Our starting design is an antibody Fv that sits against a PepSY domain-containing protein from Bryobacterales. Its heavy chain lies on a helix near the target's C-terminus, and both chains meet an acidic loop nearby.

Here is the target: MDSGSISPVVTSLAASAANSPKPSERMTEHRELIQAVRALNGAEVFGQDEELTFQLDRDTHRPVLRIVDRKTGEVLKQVPPESVLRWARRLNTP

And here is the starting design: VH: EVQLVQSGAEVKKPGSSVKVSCKASGGTGRLSAISWVRQAPGQGLEWMGGILGNNDIINYAQKFQGRVTITADESTSTAYMELSSLRSEDTAVYYCARIIYRPHSLDESWGQGTLVTVSS VL: NFMLTQPHSVSESPGKTVTISCTRSSGSIGSSYVYWYQQRPGSAPTTVIYRNSNRQSGVPDRFSGSIDSSSNSASLTISGLKTEDEADYYCQSSDGPLKSYVFGGGTKLTVL

Every structure and change in binding we discuss is a computer's prediction, not a laboratory observation. Numbering runs sequentially along each chain. Antibody residues are marked heavy or light, and all others belong to the target.

Heavy L52 and I57 rest on the target's F46 and W87, while heavy D56 and E74 form salt bridges with the target's R86 and R90, respectively. The light chain takes the more polar side, around E44, Q48 and D49. This is our first working design, against which candidates are judged until one replaces it.

We begin with heavy P103I and light S31D. The proline has no steady target contact, and the serine grazes D49 and K71. Predicted affinity is lower, with no reliable pose. An aspartate near D49 may be repelled, or the proline may shape its loop.

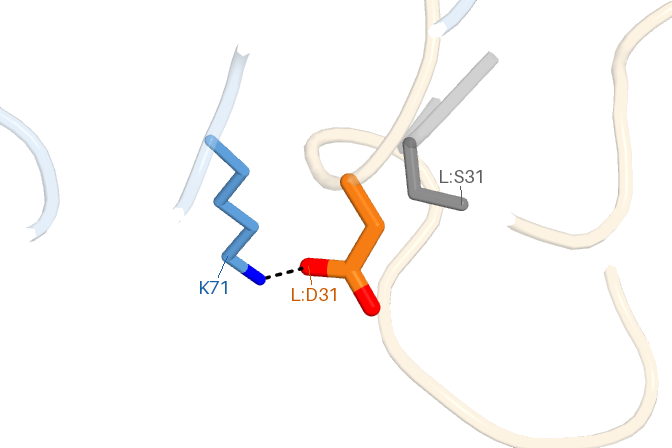
Light S31D is shown near K71, with the old side chain gray, the new one orange and the target blue. These views use one predicted model apiece and draw its polar contacts as dashes; the text follows the consensus of the predictions, so the two can differ.

Next is heavy D56L/Y101N. The aspartate pairs with R86 and both hydrogen-bonds to and rests on W87, while the tyrosine lies against A43 and E44. This candidate ranks far lower, and its placement is uncertain. Leucine cannot make those polar bonds and asparagine offers less surface, so either could be responsible.

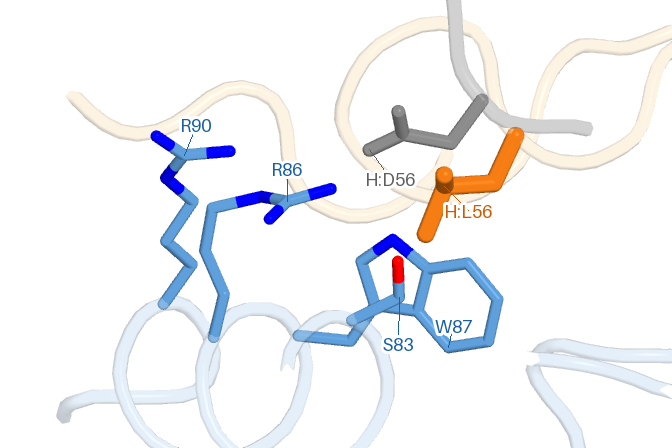
Heavy D56L is laid onto the earlier pose, beside S83, R86, W87 and R90.

Heavy N54E/D56T changes the same aspartate, plus an asparagine that brushes R90. Predicted affinity is much lower, and no clear pose emerges. A negative charge two positions away apparently does not stand in for the aspartate.

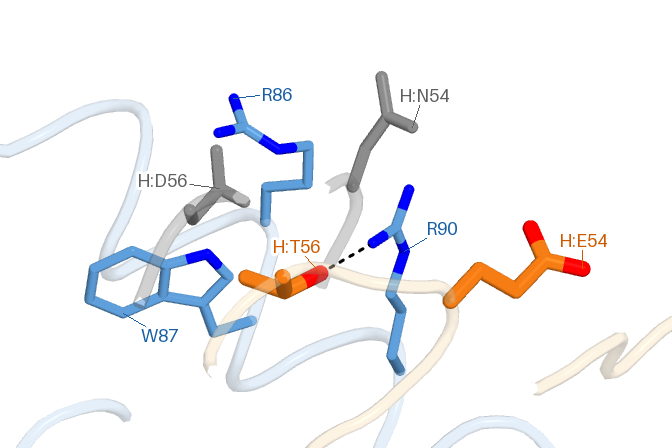
Heavy N54E/D56T appears with R86, W87 and R90.

Now take heavy D56W with light S32H, replacing the partner of R86 and a serine that hydrogen-bonds to D49. The pair ranks far lower and cannot be placed with confidence. Both mutations put rings where small polar groups were, which may crowd the interface.

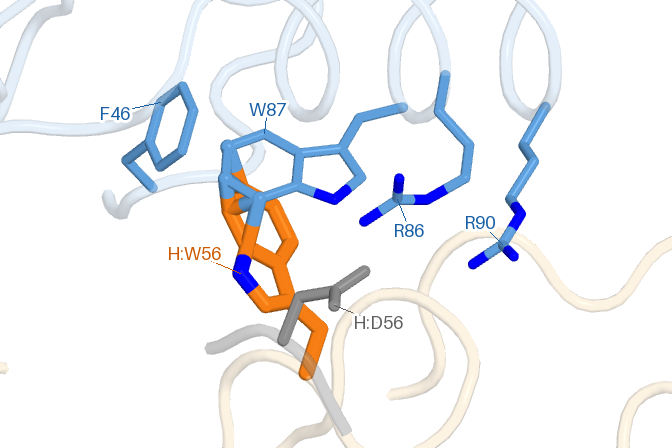
Heavy D56W is shown among F46, R86, W87 and R90.

In light Y33N/R51Y, the original tyrosine only skims E44, whereas the arginine lies against it, forms a salt bridge and also bonds to the G42 backbone. Predicted affinity is far lower. Without a dependable pose, we can only suspect that the new pair accommodates E44 poorly.

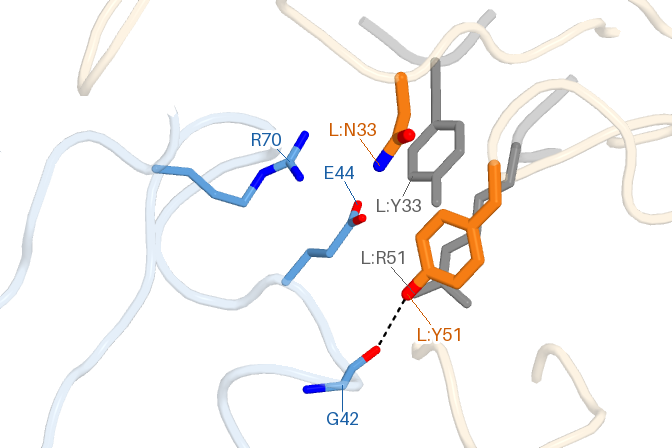
Light Y33N/R51Y appears with G42, E44 and R70.

Heavy D107P with light Y33F alters two marginal contacts, with T93 and E44 respectively. The candidate ranks lower, its pose unresolved. The contacts explain little, though proline could distort the heavy chain's third loop.

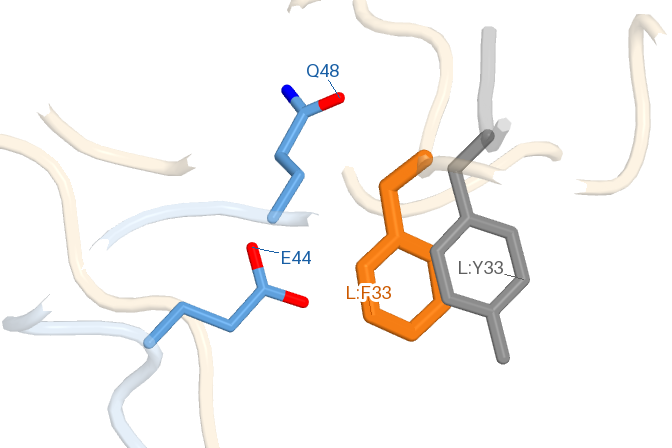
Light Y33F is laid onto the earlier pose, near E44 and Q48.

Consider heavy R102L with light S32G. The arginine hydrogen-bonds to the L91 backbone, and the serine to D49. Here predicted affinity is much lower, with no trustworthy pose. Neither new side chain can form a hydrogen bond, which plausibly contributes.

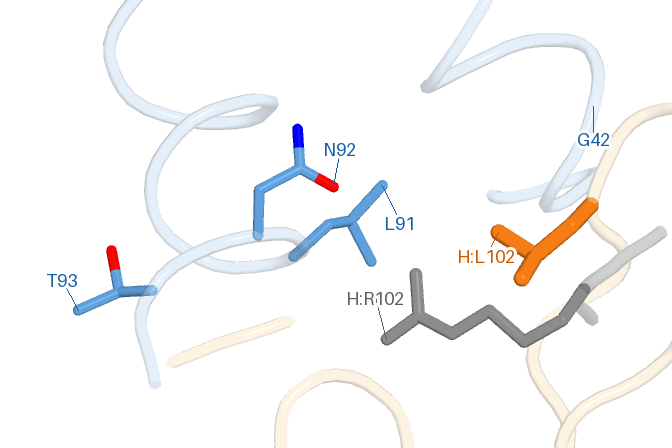
Heavy R102L is shown with G42, L91, N92 and T93.

Then comes heavy L52F with light D95G. The leucine sits on V45, F46 and W87, and the aspartate just reaches D49. This candidate ranks far higher and becomes the working design. In a shifted pose, the phenylalanine covers V45, W87, R90 and L91, and the glycine backbone bonds to D49 and K71. Light K99 gains a salt bridge with E50, though heavy I100 slips off L91. A larger ring probably suits the hydrophobic patch, and removing an acid near D49 may ease repulsion, but we cannot divide the credit.

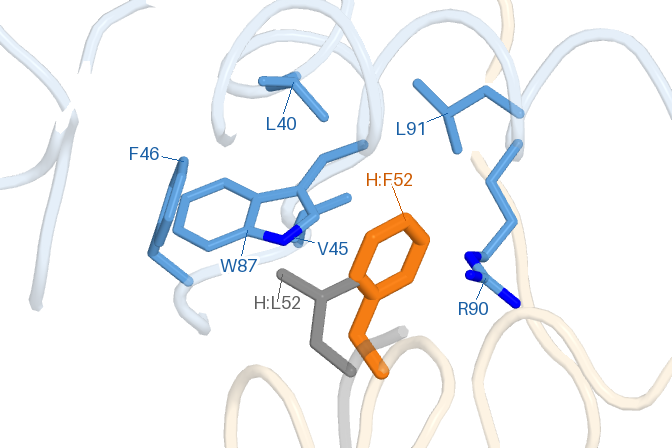
Heavy L52F is shown among L40, V45, F46, W87, R90 and L91.

On that background we have heavy R30Q/R102H. The first arginine touches T93 and sits near the like-charged R90; the second bonds to the L91 backbone. Predicted affinity is far lower. Both replacements make only glancing contact, and light Q92 loses its bond to Q48. Losing the L91 bond is a likely contributor.

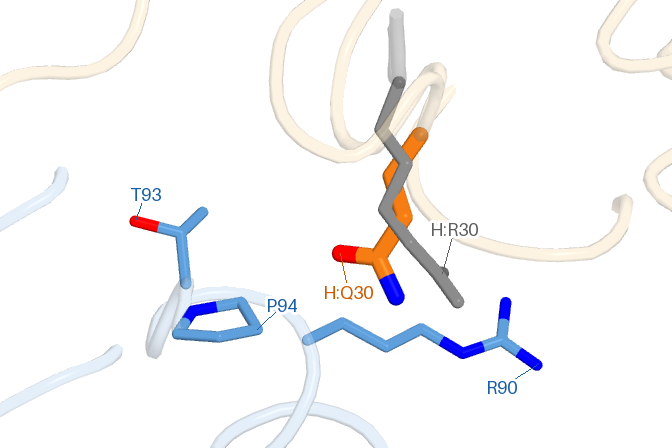
Heavy R30Q appears beside R90, T93 and P94.

Heavy G29S/P103I changes two residues with no steady hold on the target. It ranks much lower. Neither replacement gains a contact, while heavy F52 loses its packing with R90, and light Y35 with E44. Glycine and proline often govern loop shape, so the effect may be indirect.

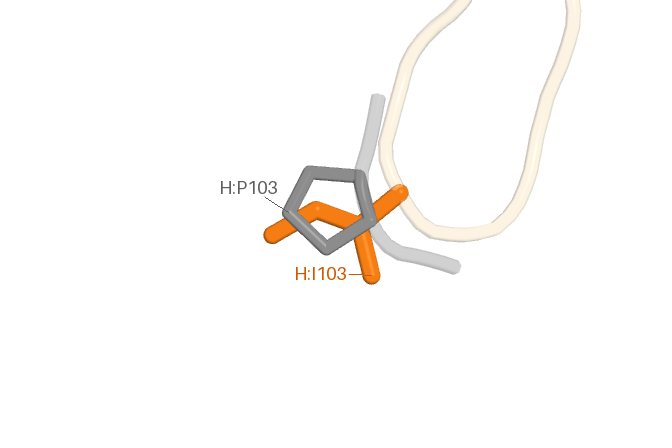
Heavy P103I is shown with no target residue close enough to draw.

With heavy I100S and light S31W, we replace an isoleucine that skims A43 and L91 and a serine that skims K71. Predicted affinity is much lower and the pose is uncertain. Such faint contacts do not explain it, though lost loop support or added bulk might.

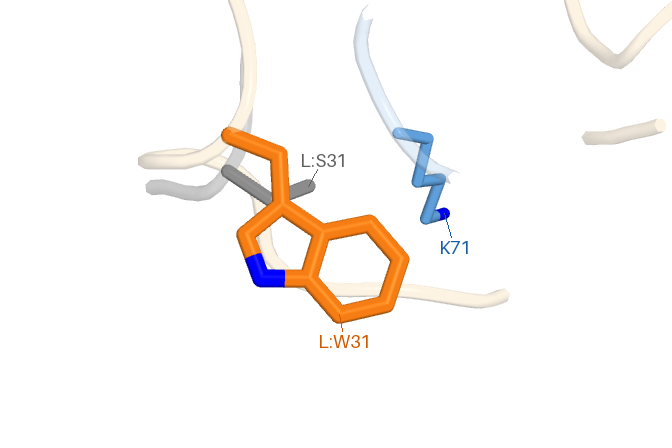
Light S31W is laid onto the earlier pose, next to K71.

Heavy R30Q returns, now with light L98T. The arginine lies on T93 near R90, and the leucine has no stable contact. Predicted affinity is essentially unchanged, so the working design stays. The glutamine keeps the T93 contact, and light S94 regains a bond to D49. This suggests that heavy R102H was the costly half of the earlier pair.

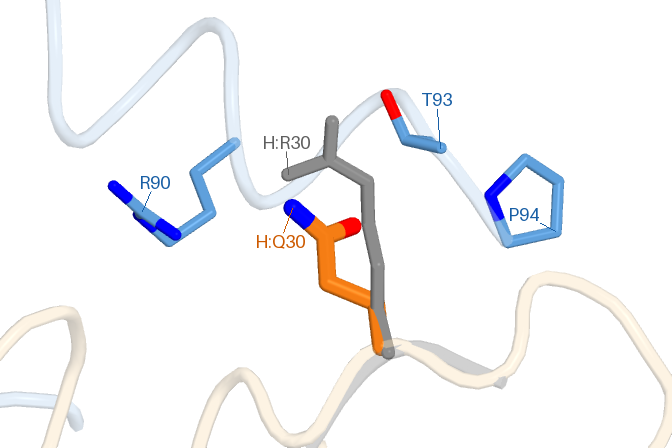
Heavy R30Q is shown with R90, T93 and P94.

Next, heavy N54Q accompanies light Y101N. The asparagine grazes R90, while the tyrosine lies across G47 and Q48 and bonds to the Q48 backbone. The candidate ranks far lower. Heavy Q54 still grazes R90, but light N101 has no steady contact, and light Y35 loses packing too. The missing tyrosine is the likelier cause.

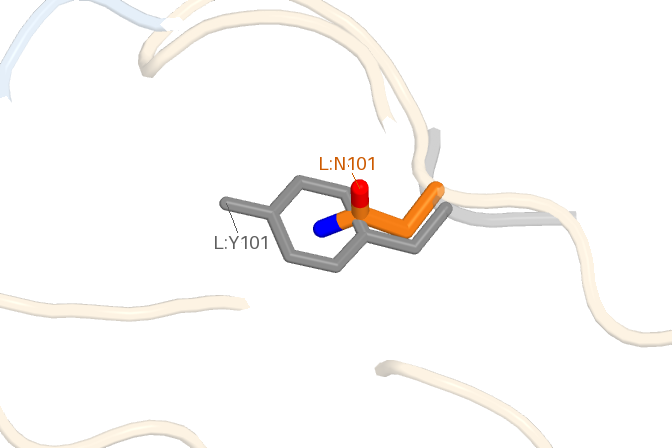
Light Y101N is shown with the old binder laid onto the new pose and no target residue close enough to draw.

What about heavy N59Q with light Y35W? The asparagine brushes V45, F46, G47 and E50; the tyrosine bonds to E44 and nestles against it and Q48. Predicted affinity is far lower, with no convincing pose. Tryptophan lacks the hydroxyl and may be too large here.

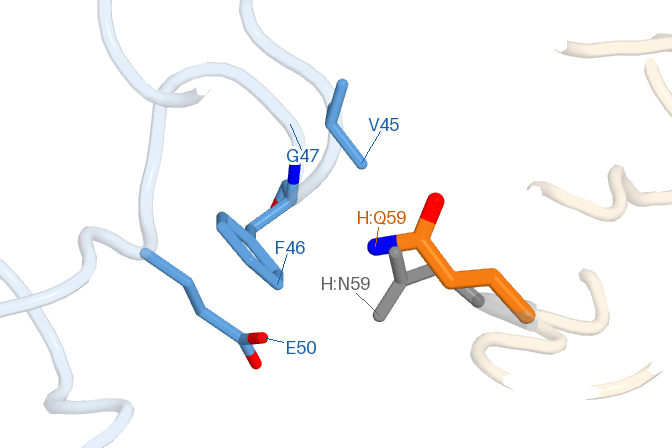
Heavy N59Q appears with V45, F46, G47 and E50.

Heavy D107E with light Y101Q changes an aspartate now without steady contact and the tyrosine on G47 and Q48. This ranks much lower. The pose moves, and neither new residue engages the target. Two different amides have now lost the tyrosine's contacts, suggesting that its ring and reach matter.

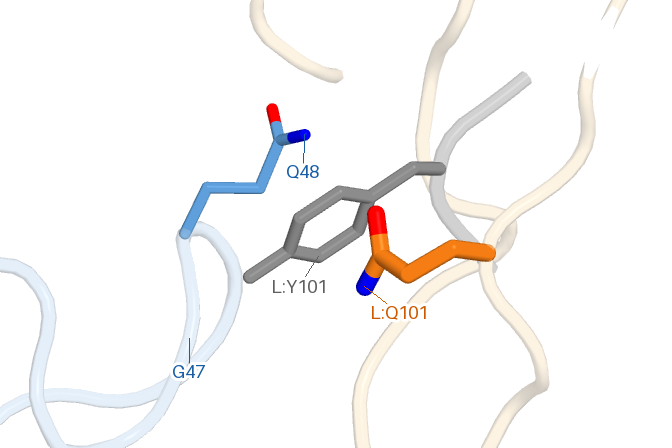
Light Y101Q is shown beside G47 and Q48.

In heavy R30P with light Y35I, the arginine starts on T93, and the tyrosine on E44 and Q48. Predicted affinity is lower. The binder shifts, the proline meets R90, and the isoleucine finds no steady partner. New contacts with F46 and I67 apparently fail to make up for losses that include the tyrosine's bond to E44.

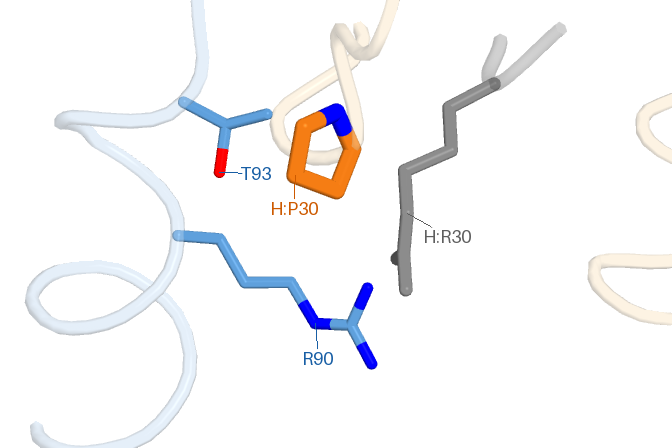
Heavy R30P appears near R90 and T93, with the old binder laid onto the new pose.

Light S94Q/G95Q replaces a serine bonded to Q48 and the glycine whose backbone bonds to D49 and K71. It ranks lower. In an altered pose, light Q94 bonds to E50 and the Q48 backbone, but light Q95 disengages and light K99 loses its salt bridge. Glycine may permit a backbone shape that larger residues disfavor.

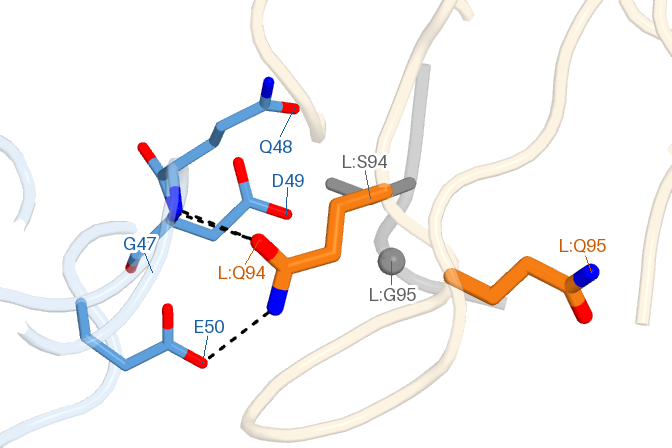
Light S94Q/G95Q appears with G47, Q48, D49 and E50, with the old binder laid onto the new pose.

Now look at light R51H/K99R. The arginine pairs with E44 and bonds to the G42 backbone, and the lysine pairs with E50. Predicted affinity is higher, and both mutations are kept. Light H51 still touches and hydrogen-bonds to E44. Light R99 lies against D49, D69 and L76 and forms salt bridges with the target's D69 and E74. Arginine's broad charged group may suit that acidic cluster, although neither mutation is tested alone. Meanwhile, heavy D56 loses its R86 salt bridge and gains a backbone bond to K77, and heavy F52 exchanges R90 and L91 for F46.

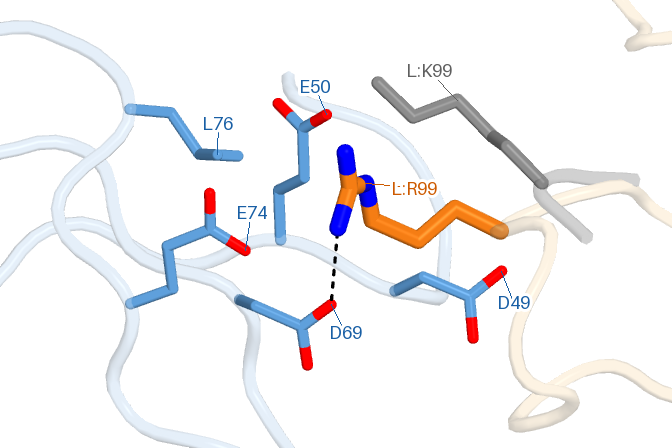
Light K99R is shown among the target's D49, E50, D69, E74 and L76.

The best design therefore carries heavy L52F and light R51H/D95G/K99R. It ranks far higher than the start, and its interface is modelled with moderate confidence.

Here is its sequence: VH: EVQLVQSGAEVKKPGSSVKVSCKASGGTGRLSAISWVRQAPGQGLEWMGGIFGNNDIINYAQKFQGRVTITADESTSTAYMELSSLRSEDTAVYYCARIIYRPHSLDESWGQGTLVTVSS VL: NFMLTQPHSVSESPGKTVTISCTRSSGSIGSSYVYWYQQRPGSAPTTVIYHNSNRQSGVPDRFSGSIDSSSNSASLTISGLKTEDEADYYCQSSGGPLRSYVFGGGTKLTVL

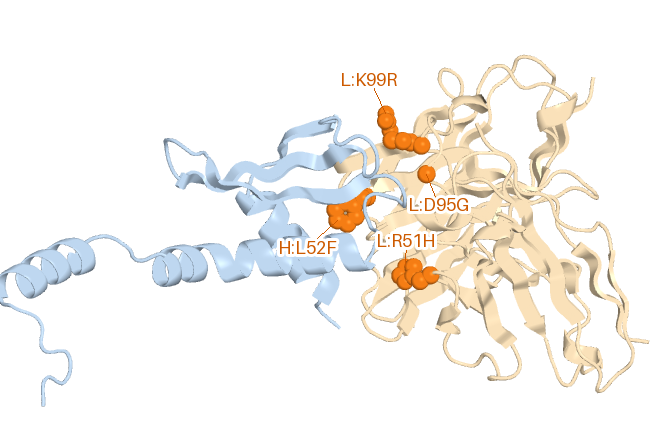
The whole final complex shows the target in pale blue, the binder in pale orange and the changed side chains as orange spheres.

So what does this target want? The predictions favor a hydrophobic surface over V45, F46 and W87, supplied by phenylalanine at heavy 52 with heavy I57 alongside. They favor keeping heavy D56 at W87, heavy Y101 over A43 and E44, and heavy R102 within reach of the L91 backbone.

On the polar side, they favor tyrosines at light 35 and 101 around E44 and Q48, and a hydrogen-bonding partner for E44, such as histidine, at light 51. Glycine at light 95 offers its backbone to D49, and arginine at light 99 meets the target's D69 and E74.

They argue against acids near D49, bulky rings at light 31, light 32 or heavy 56, and replacing those tyrosines or heavy P103, which may matter without touching the target. Since every mutation comes paired with another, each preference for a single position remains an inference.